# Side-chain swaps in a minibinder against a lactoylglutathione lyase family enzyme

The target was a catechol 2,3-dioxygenase-like lactoylglutathione lyase family enzyme from Micrococcales.

Target sequence: MDPAVRPHLDVARFSLPAPPDTPAVRAAVEVLDRYASPAIRAHSWRSWHWALGFGEQLGLPPVDAELLCVAALLHDIGLARAFDAAEPSYEEAGGHVAWAVAAGAGWPAVRRDRLAEVIVRHNWPEVPVDDPDGHLLEIATGLDISGARPDALPTELVDAVLARFPRGELGTEFGALVTAQAQRKPSTQARRLVESGLVGKLAAHPHEHRATGPDHHDT

Starting binder sequence: MTEAEFEALFAELQRQAERNFREFPDDPARRGRVIFVRRGTFYALTYNGSDLADFLAEIRRFLRTLP

Predicted complex (target, then binder):
């Protein structure tokens, strides 16, 4: 008997990977929970899941998985009011916060310098694959913010991540935050992001118009 | 699951189902799909039928099986 002839409900279950259970990751989660807006917090978690998904598809050199998780969680923390720097770029400010978190977790200087470097580089136009943690964060945040590589990840992963971490007010909030950074700090990458169409990319983001998930309510 | 939790989850899934039936009437895979997360598990429910009321009834029946 052909199941496609009779109406029925299929159920699929999928568990998203848990973050590494380490002092550095736990501290990063606390900082994110305390200081980031709901939209930035969710964006940070989605970026980690996108980075893992891309890592499963690409034959990259070895990744420092704990470092990548901390970097994804804290890469935009410099947009939080408490960490808004007067002159450093917001990615530099985020790098400083992450460096301090990693220092408190006992990381050697070379490793926490790498963490800060990965965060600072995430707004580069391209991070080369010989920096595999940096490459993964750059393309992961490129997907979540600009809609780059919109069809690269498996549908089940994208649906699961968006269901767990909805975009909420990200489109308007992130656009406004980065525009303000660009105005106050015109020599930073925030200016380049705005001039390359950030606001339009956020408004047209493929995840904002997806068939399922929390992107729209009955209005 | 408590009745309050059930009603909140069902209301959300009903919104998804209604939107999907309206936006993808000729694509059964998108039309009949709703998703949610509960206790760390992602669920994707896919209904291959064409009747929205029957889809909602199947969703309700499935949710009643969850702890």
């Amino acid at each position: 008997m052909d199941p496609a002839v009779r109406p029925h409900l299929d159920v699929a279950r999928f568990s998203l990977p848990a973050p590494p259970d380490t002092p550095a990751v736990r501290a990063a989660v606390e900082v994110l929970d305390r200081y980031a807006s709901p939209a930035i917090r969710a964006h940070s978690w989605r970026s980690w899941h996108w980075a893992l998904g891309f890592g499963e598809q690409l034959g990259l050199p070895p990744v420092d998985a704990e470092l990548l998780c901390v970097a994804a969680l804290l890469h935009d923390i410099g947009l939080a009011r408490a960490f808004d720097a007067a002159e450093p770029s917001y990615e530099e400010a985020g790098g400083h916060v992450a460096w301090a978190v990693a220092a408190g977790a006992g990381w050697p200087a070379v490793r926490r310098d790498r963490l800060a470097e990965v965060i600072v580089r995430h707004n580069w136009p391209e991070v080369p694959v010989d920096d595999p943690d940096g490459h993964l964060l750059e393309i992961a945040t490129g997907l979540d913010i600009s809609g780059a590589r919109p069809d690269a990840l498996p549908t089940e992963l994208v649906d699961a991540v968006l269901a767990r971490f909805p975009r909420g007010e990200l489109g308007t909030e992130f656009g406004a935050l980065v525009t303000a950074q660009a105005q106050r700090k015109p020599s930073t990458q925030a200016r380049r992001l705005v001039e390359s169409g950030l606001v339009g990319k956020l408004a047209a983001h493929p995840h904002e118009h997806r068939a399922t998930g929390p992107d729209h309510h009955d209005t | 699951m408590t009745e309050a939790e059930f009603e909140a989850l069902f209301a959300e899934l009903q919104r998804q189902a209604e939107r999907n039936f309206r936006e993808f009437p000729d694509d059964p895979a998108r039309r009949g799909r709703v998703i949610f997360v509960r206790r760390g598990t992602f669920y994707a429910l896919t209904y291959n039928g064409s009747d929205l009321a029957d889809f909602l009834a199947e969703i309700r029946r499935f949710l009643r099986t969850l702890p």

All structures and outcomes described here were predicted computationally, and none was tested by experiment.

## F24→H

The first candidate put histidine in place of binder F24, a loop residue resting against target A211. The swap was predicted to be neutral and was not kept. H24 made no lasting contact, which suggested that this patch of packing contributed little.

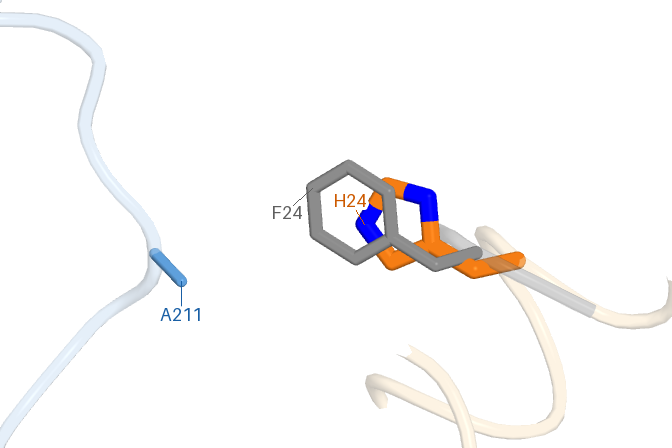
F24→H near target A211, with the old side chain in gray, the new one in orange and the target in blue. In every panel, a dashed line is a polar contact in that particular model; the text follows the consensus of the predictions, so the two can differ.

## E12→Q + I35→V

Binder E12, in the first helix, had no stable partner, while I35, in the first strand, lay against target D159, A163, T212 and G213. The pair was predicted to boost binding and became the best design so far. Q12 only grazed target P214, and V35 brushed T212, G213 and P214. These sparse contacts did not explain the gain.

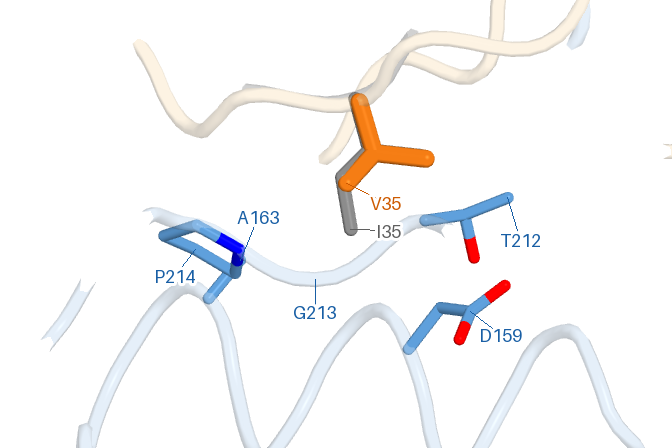
I35→V with target D159, A163, T212, G213 and P214.

## F42→M

In the binder's second strand, F42 shared a backbone hydrogen bond with target F14 and nestled against F14, D159, A160 and A163. With methionine there, computed binding went down. M42 kept the bond but touched only target F14 and A160, so reduced packing may have been the cost.

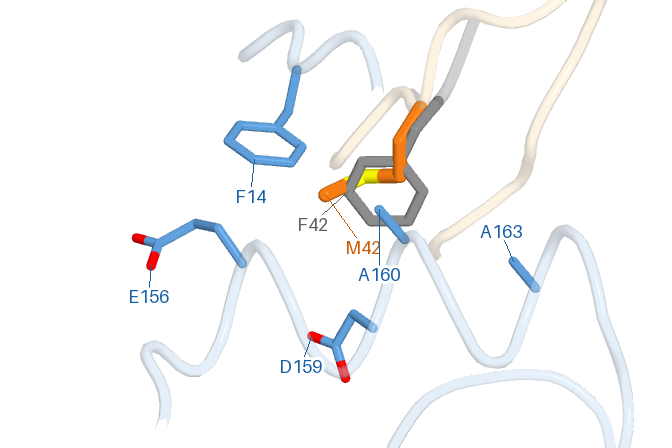
F42→M with target F14, D159, A160 and A163.

## F42→W + E58→Q

This candidate enlarged the ring at binder position 42 and removed the charge of E58, a third-helix residue touching target L9. It came out behind in the prediction. W42 met target F14 and L157, while Q58 hydrogen-bonded to the backbone of target P7 and L9. The binder shifted, losing its R33 salt bridge to target D159, its R19 bond to target G213 and its F24 contact with target A211. The bulkier ring may have displaced it, although neither swap was tested alone.

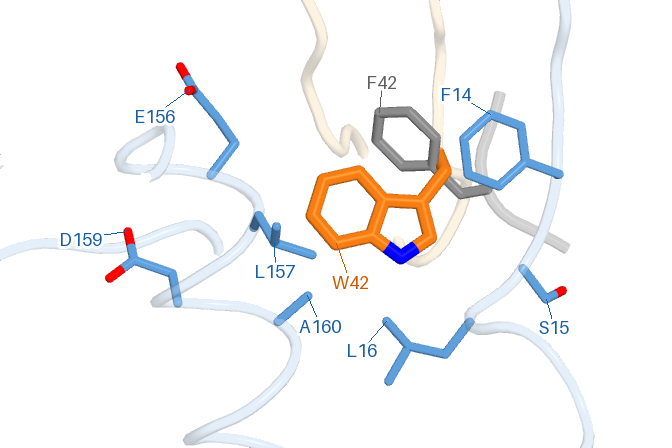
F42→W with target F14, L157, D159 and A160.

## L45→R

Binder L45, a second-strand residue lying against target L9 and V11, became arginine. The result was a large predicted loss, and the binder could not be placed reliably. A charged group was probably ill suited to these two nonpolar partners.

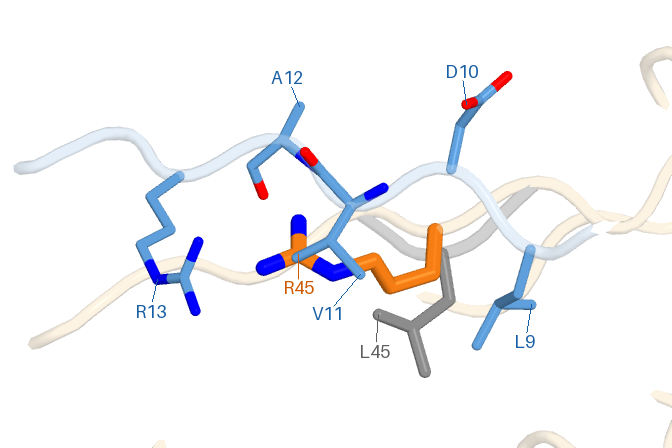
L45→R superimposed on the earlier design's pose, beside target L9 to R13.

## Y43→E + Y47→Q

Two second-strand tyrosines were replaced: Y43, which leaned on target R13, and Y47, which covered target P7, H8 and L9. Computed binding fell sharply, leaving no trustworthy binding mode. Although glutamate could in principle pair with arginine, the polar replacements apparently could not stand in for one or both aromatic rings.

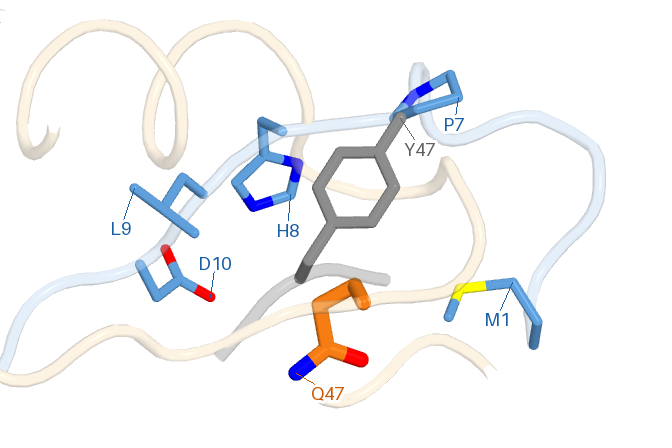
Y47→Q superimposed on the earlier design's pose, beside target P7, H8 and L9.

## F55→N + E58→D

Both F55 and E58, in the binder's third helix, touched target L9. Swapping them for shorter polar residues was predicted to be strongly deleterious, and no dependable complex emerged. A plausible cause was the loss of nonpolar cover for that leucine, or of packing within the binder itself.

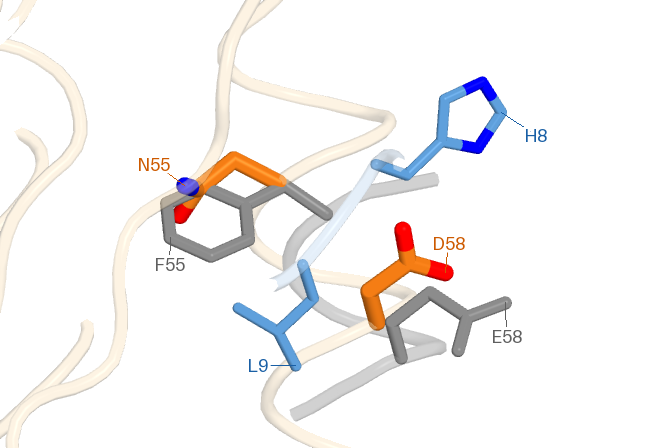
F55→N + E58→D with target H8 and L9.

## F42→R + E58→W

Arginine replaced binder F42, between target F14 and the helix bearing D159, and tryptophan replaced binder E58, beside target L9. The combination was predicted to diminish binding. R42 formed a salt bridge with target D159 and a hydrogen bond to the T212 backbone, while W58 lay against target H8 and L9. The binder again shifted and gave up the same R19, F24 and R33 contacts, perhaps because R42 competed with R33 for the aspartate.

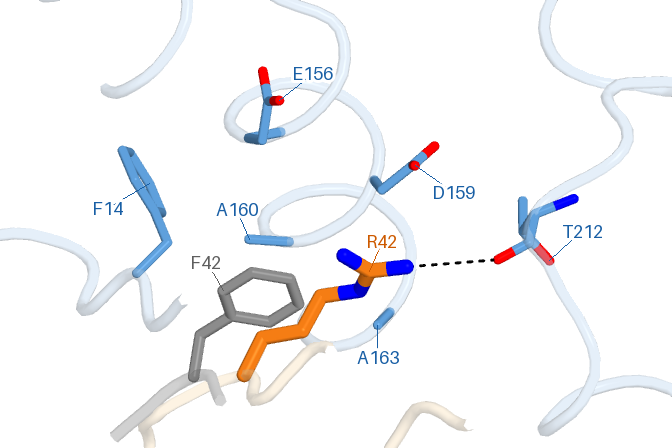
F42→R with target F14, D159, A160 and T212.

## V37→L + F42→T + Y47→W

Three binder strand residues changed together: V37, against target A163 and R164; F42, against target F14 and the neighboring helix; and Y47, over target P7 to L9. The candidate came out ahead in the prediction, and all three swaps were carried forward.

L37 and W47 kept their predecessors' partners, while T42 retained the backbone bond and touched target A160. Binder N20 gained packing with target A211, as did binder V35 with target D159 and T212. A smaller residue at 42 with larger ones at 37 and 47 may have seated the binder more snugly, but no single swap could be credited.

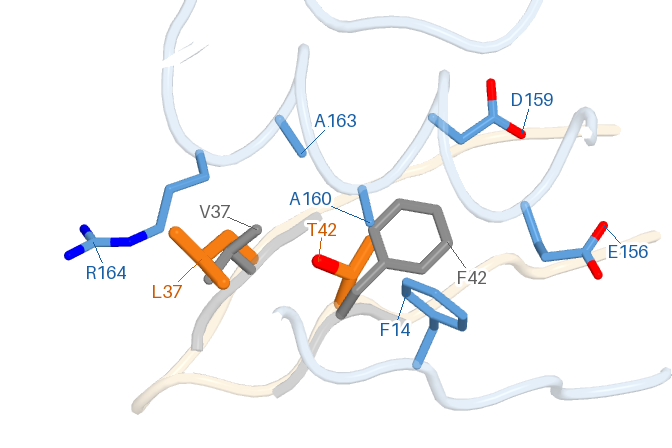
V37→L + F42→T with target F14, A160, A163 and R164.

## Q12→F + W47→Y

Binder Q12, which skimmed target P214, became phenylalanine, and W47, over target P7 to L9, reverted to tyrosine. A large predicted loss followed, with the binder's position unresolved. Since tyrosine had served in earlier designs, either F12 was disruptive or the remodelled interface had come to depend on tryptophan.

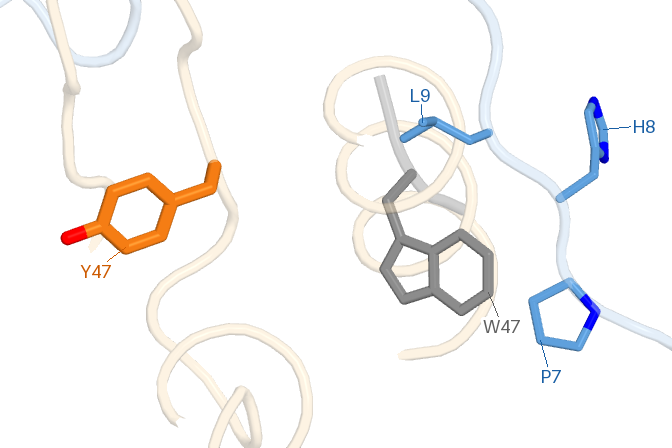
W47→Y superimposed on the earlier design's pose, beside target P7, H8 and L9.

## T41→V

Binder T41, in the second strand, rested on target R13. Valine left computed binding about the same and was not adopted. Similar in shape, it made the same contact, implying that the threonine hydroxyl mattered little.

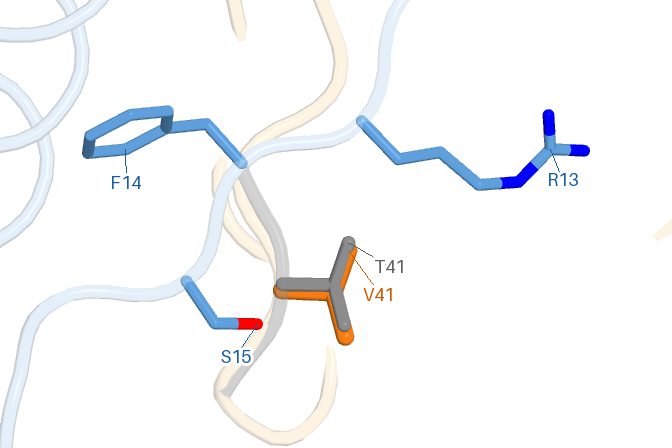
T41→V with target R13, F14 and S15.

## Q12→L + G49→W

Binder Q12 and the loop residue G49 made only glancing contact with target P214 and P7, respectively. Their replacement was predicted to be neutral, so the best design so far stood. L12 reached target D215 and H216, and W49 covered target V5, R6 and P7. New hydrogen bonds also joined binder R39 and N48 to target D218 and R6, respectively. These additions lay near the target's chain ends, where flexibility may have limited their value.

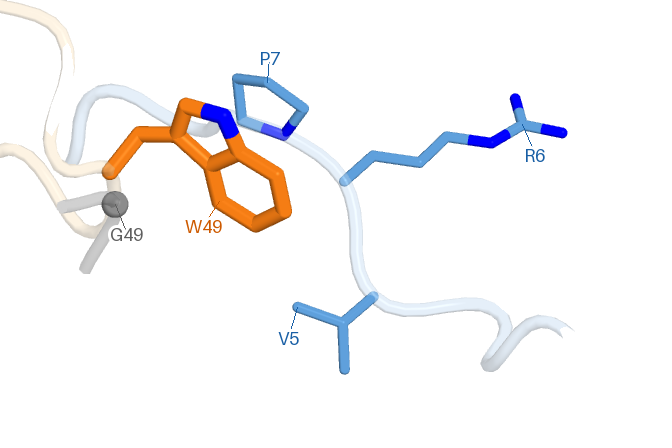
G49→W with target V5, R6 and P7.

## N20→F + T42→V + L45→Y

Binder N20, in the first helix, hydrogen-bonded to the backbone of target A211; T42 adjoined target F14 and A160; and L45 touched target L9 and V11. Changing all three was predicted to diminish binding greatly, and no reliable arrangement was found. Phenylalanine could not supply a side-chain hydrogen bond, and tyrosine may have crowded the leucine's site.

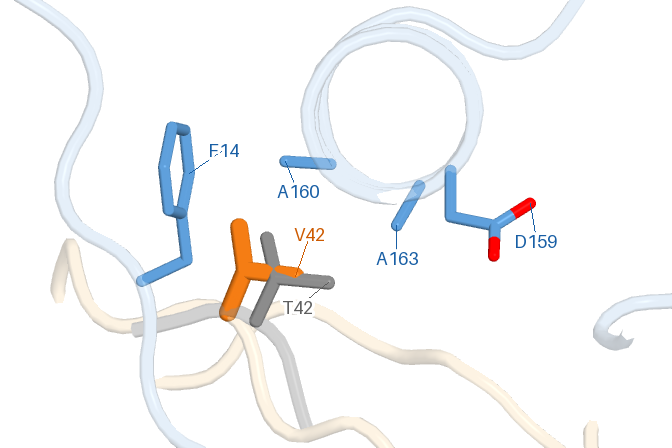
T42→V with target F14, D159, A160 and A163.

## N20→F + R33→N + L45→W

This candidate placed aromatic rings at binder N20 and L45, beside target A211 and L9 respectively, and shortened R33, the first-strand partner of target D159. It came out far behind in the prediction, without a credible docking geometry. Loss of the salt bridge, loss of the N20 hydrogen bond and excess bulk at 45 were all possible causes.

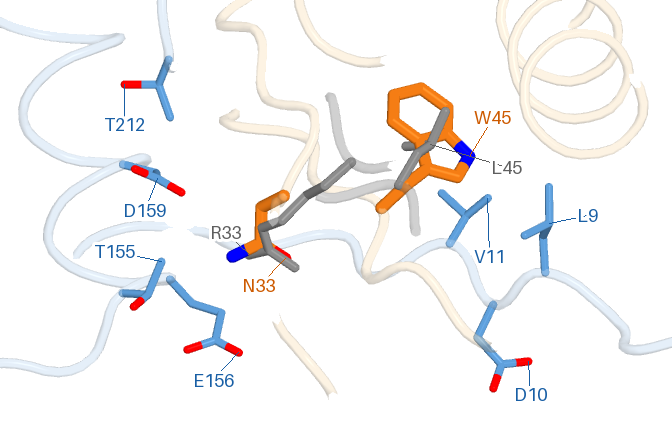
R33→N + L45→W with target L9, V11, D159 and T212.

## V34→N

Binder V34, in the first strand, scarcely reached target T212. Asparagine brought no appreciable predicted change and was not retained. Its contact was equally faint, consistent with a minor role in the interface.

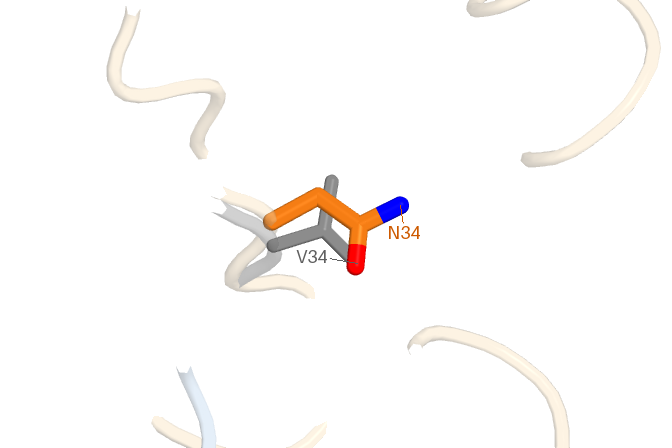
V34→N, with no target residue near enough to be drawn.

## A44→I

Binder A44, in the second strand, met the target only through a backbone hydrogen bond with A12. Isoleucine was predicted to be beneficial and entered the best design so far. I44 preserved that bond and added packing against target E156 and D159. The larger branched side chain probably filled space beside the target helix that alanine had left empty.

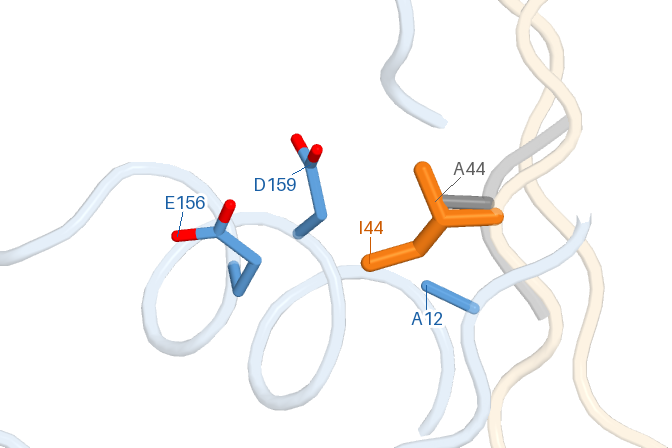
A44→I with target A12, E156 and D159.

## V35→R + Y43→W + G49→L

Before these swaps, binder V35 sat against target D159 and T212, Y43 against target R13, and G49 just within reach of target P7. Computed binding went down steeply. R35 formed a salt bridge with target D159 and bonded to the T212 backbone, but approached the positively charged target R210. W43 touched target V11 and R13, and L49 met target P7.

Although binder T41 gained a hydrogen bond to target S15, binder L37, W47 and N48 lost packing with target A163, H8 and P7, respectively. Charge repulsion and loosened packing may have outweighed the additions.

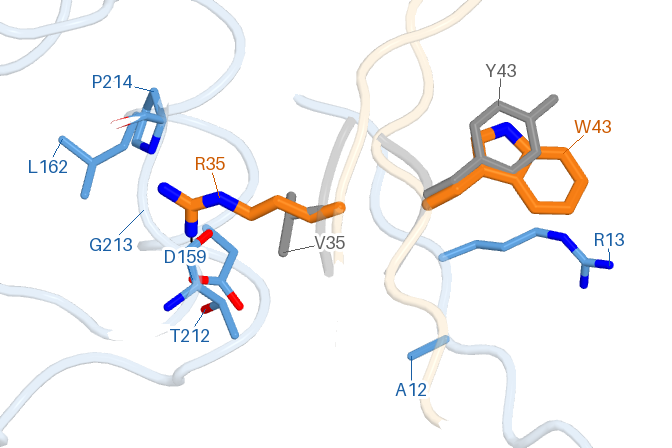
V35→R + Y43→W with target R13, D159 and T212.

## The final design

The best design overall carried E12→Q + I35→V + V37→L + F42→T + A44→I + Y47→W. It came out far ahead of the starting binder in the prediction, with a confidently modelled interface.

Final binder sequence: MTEAEFEALFAQLQRQAERNFREFPDDPARRGRVVFLRRGTTYILTWNGSDLADFLAEIRRFLRTLP

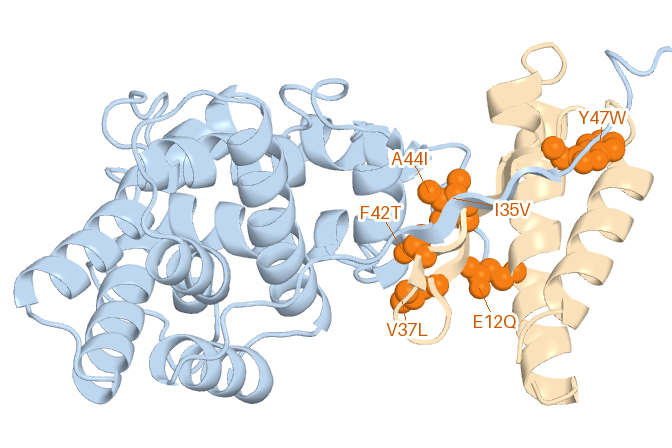
The final complex, with the target in pale blue, the binder in pale orange and side chains differing from the start as orange spheres.

## What this target wants from a binder

The predictions favored a binder strand paired with the target's, through backbone hydrogen bonds from binder positions 42, 44, 46 and 48 to target F14, A12, D10 and H8. The clearest side-chain preferences, each isolated by a single swap, were isoleucine over alanine at binder 44 and leucine over arginine at 45. Combined swaps supported aromatic residues at binder 43 and 47, and threonine at 42 when accompanied by L37 and W47. The favored design also held target D159 with binder R33 and a compact V35, and hydrogen-bonded to target A211 through binder R19 and N20.

The predictions disfavored arginine at binder 45, methionine in place of F42, and combinations that put large rings at 20 and 45, tryptophan or arginine at 42, short polar residues at 55 and 58, or arginine at 35 near target R210. Extra contacts near the target's chain ends brought no predicted benefit.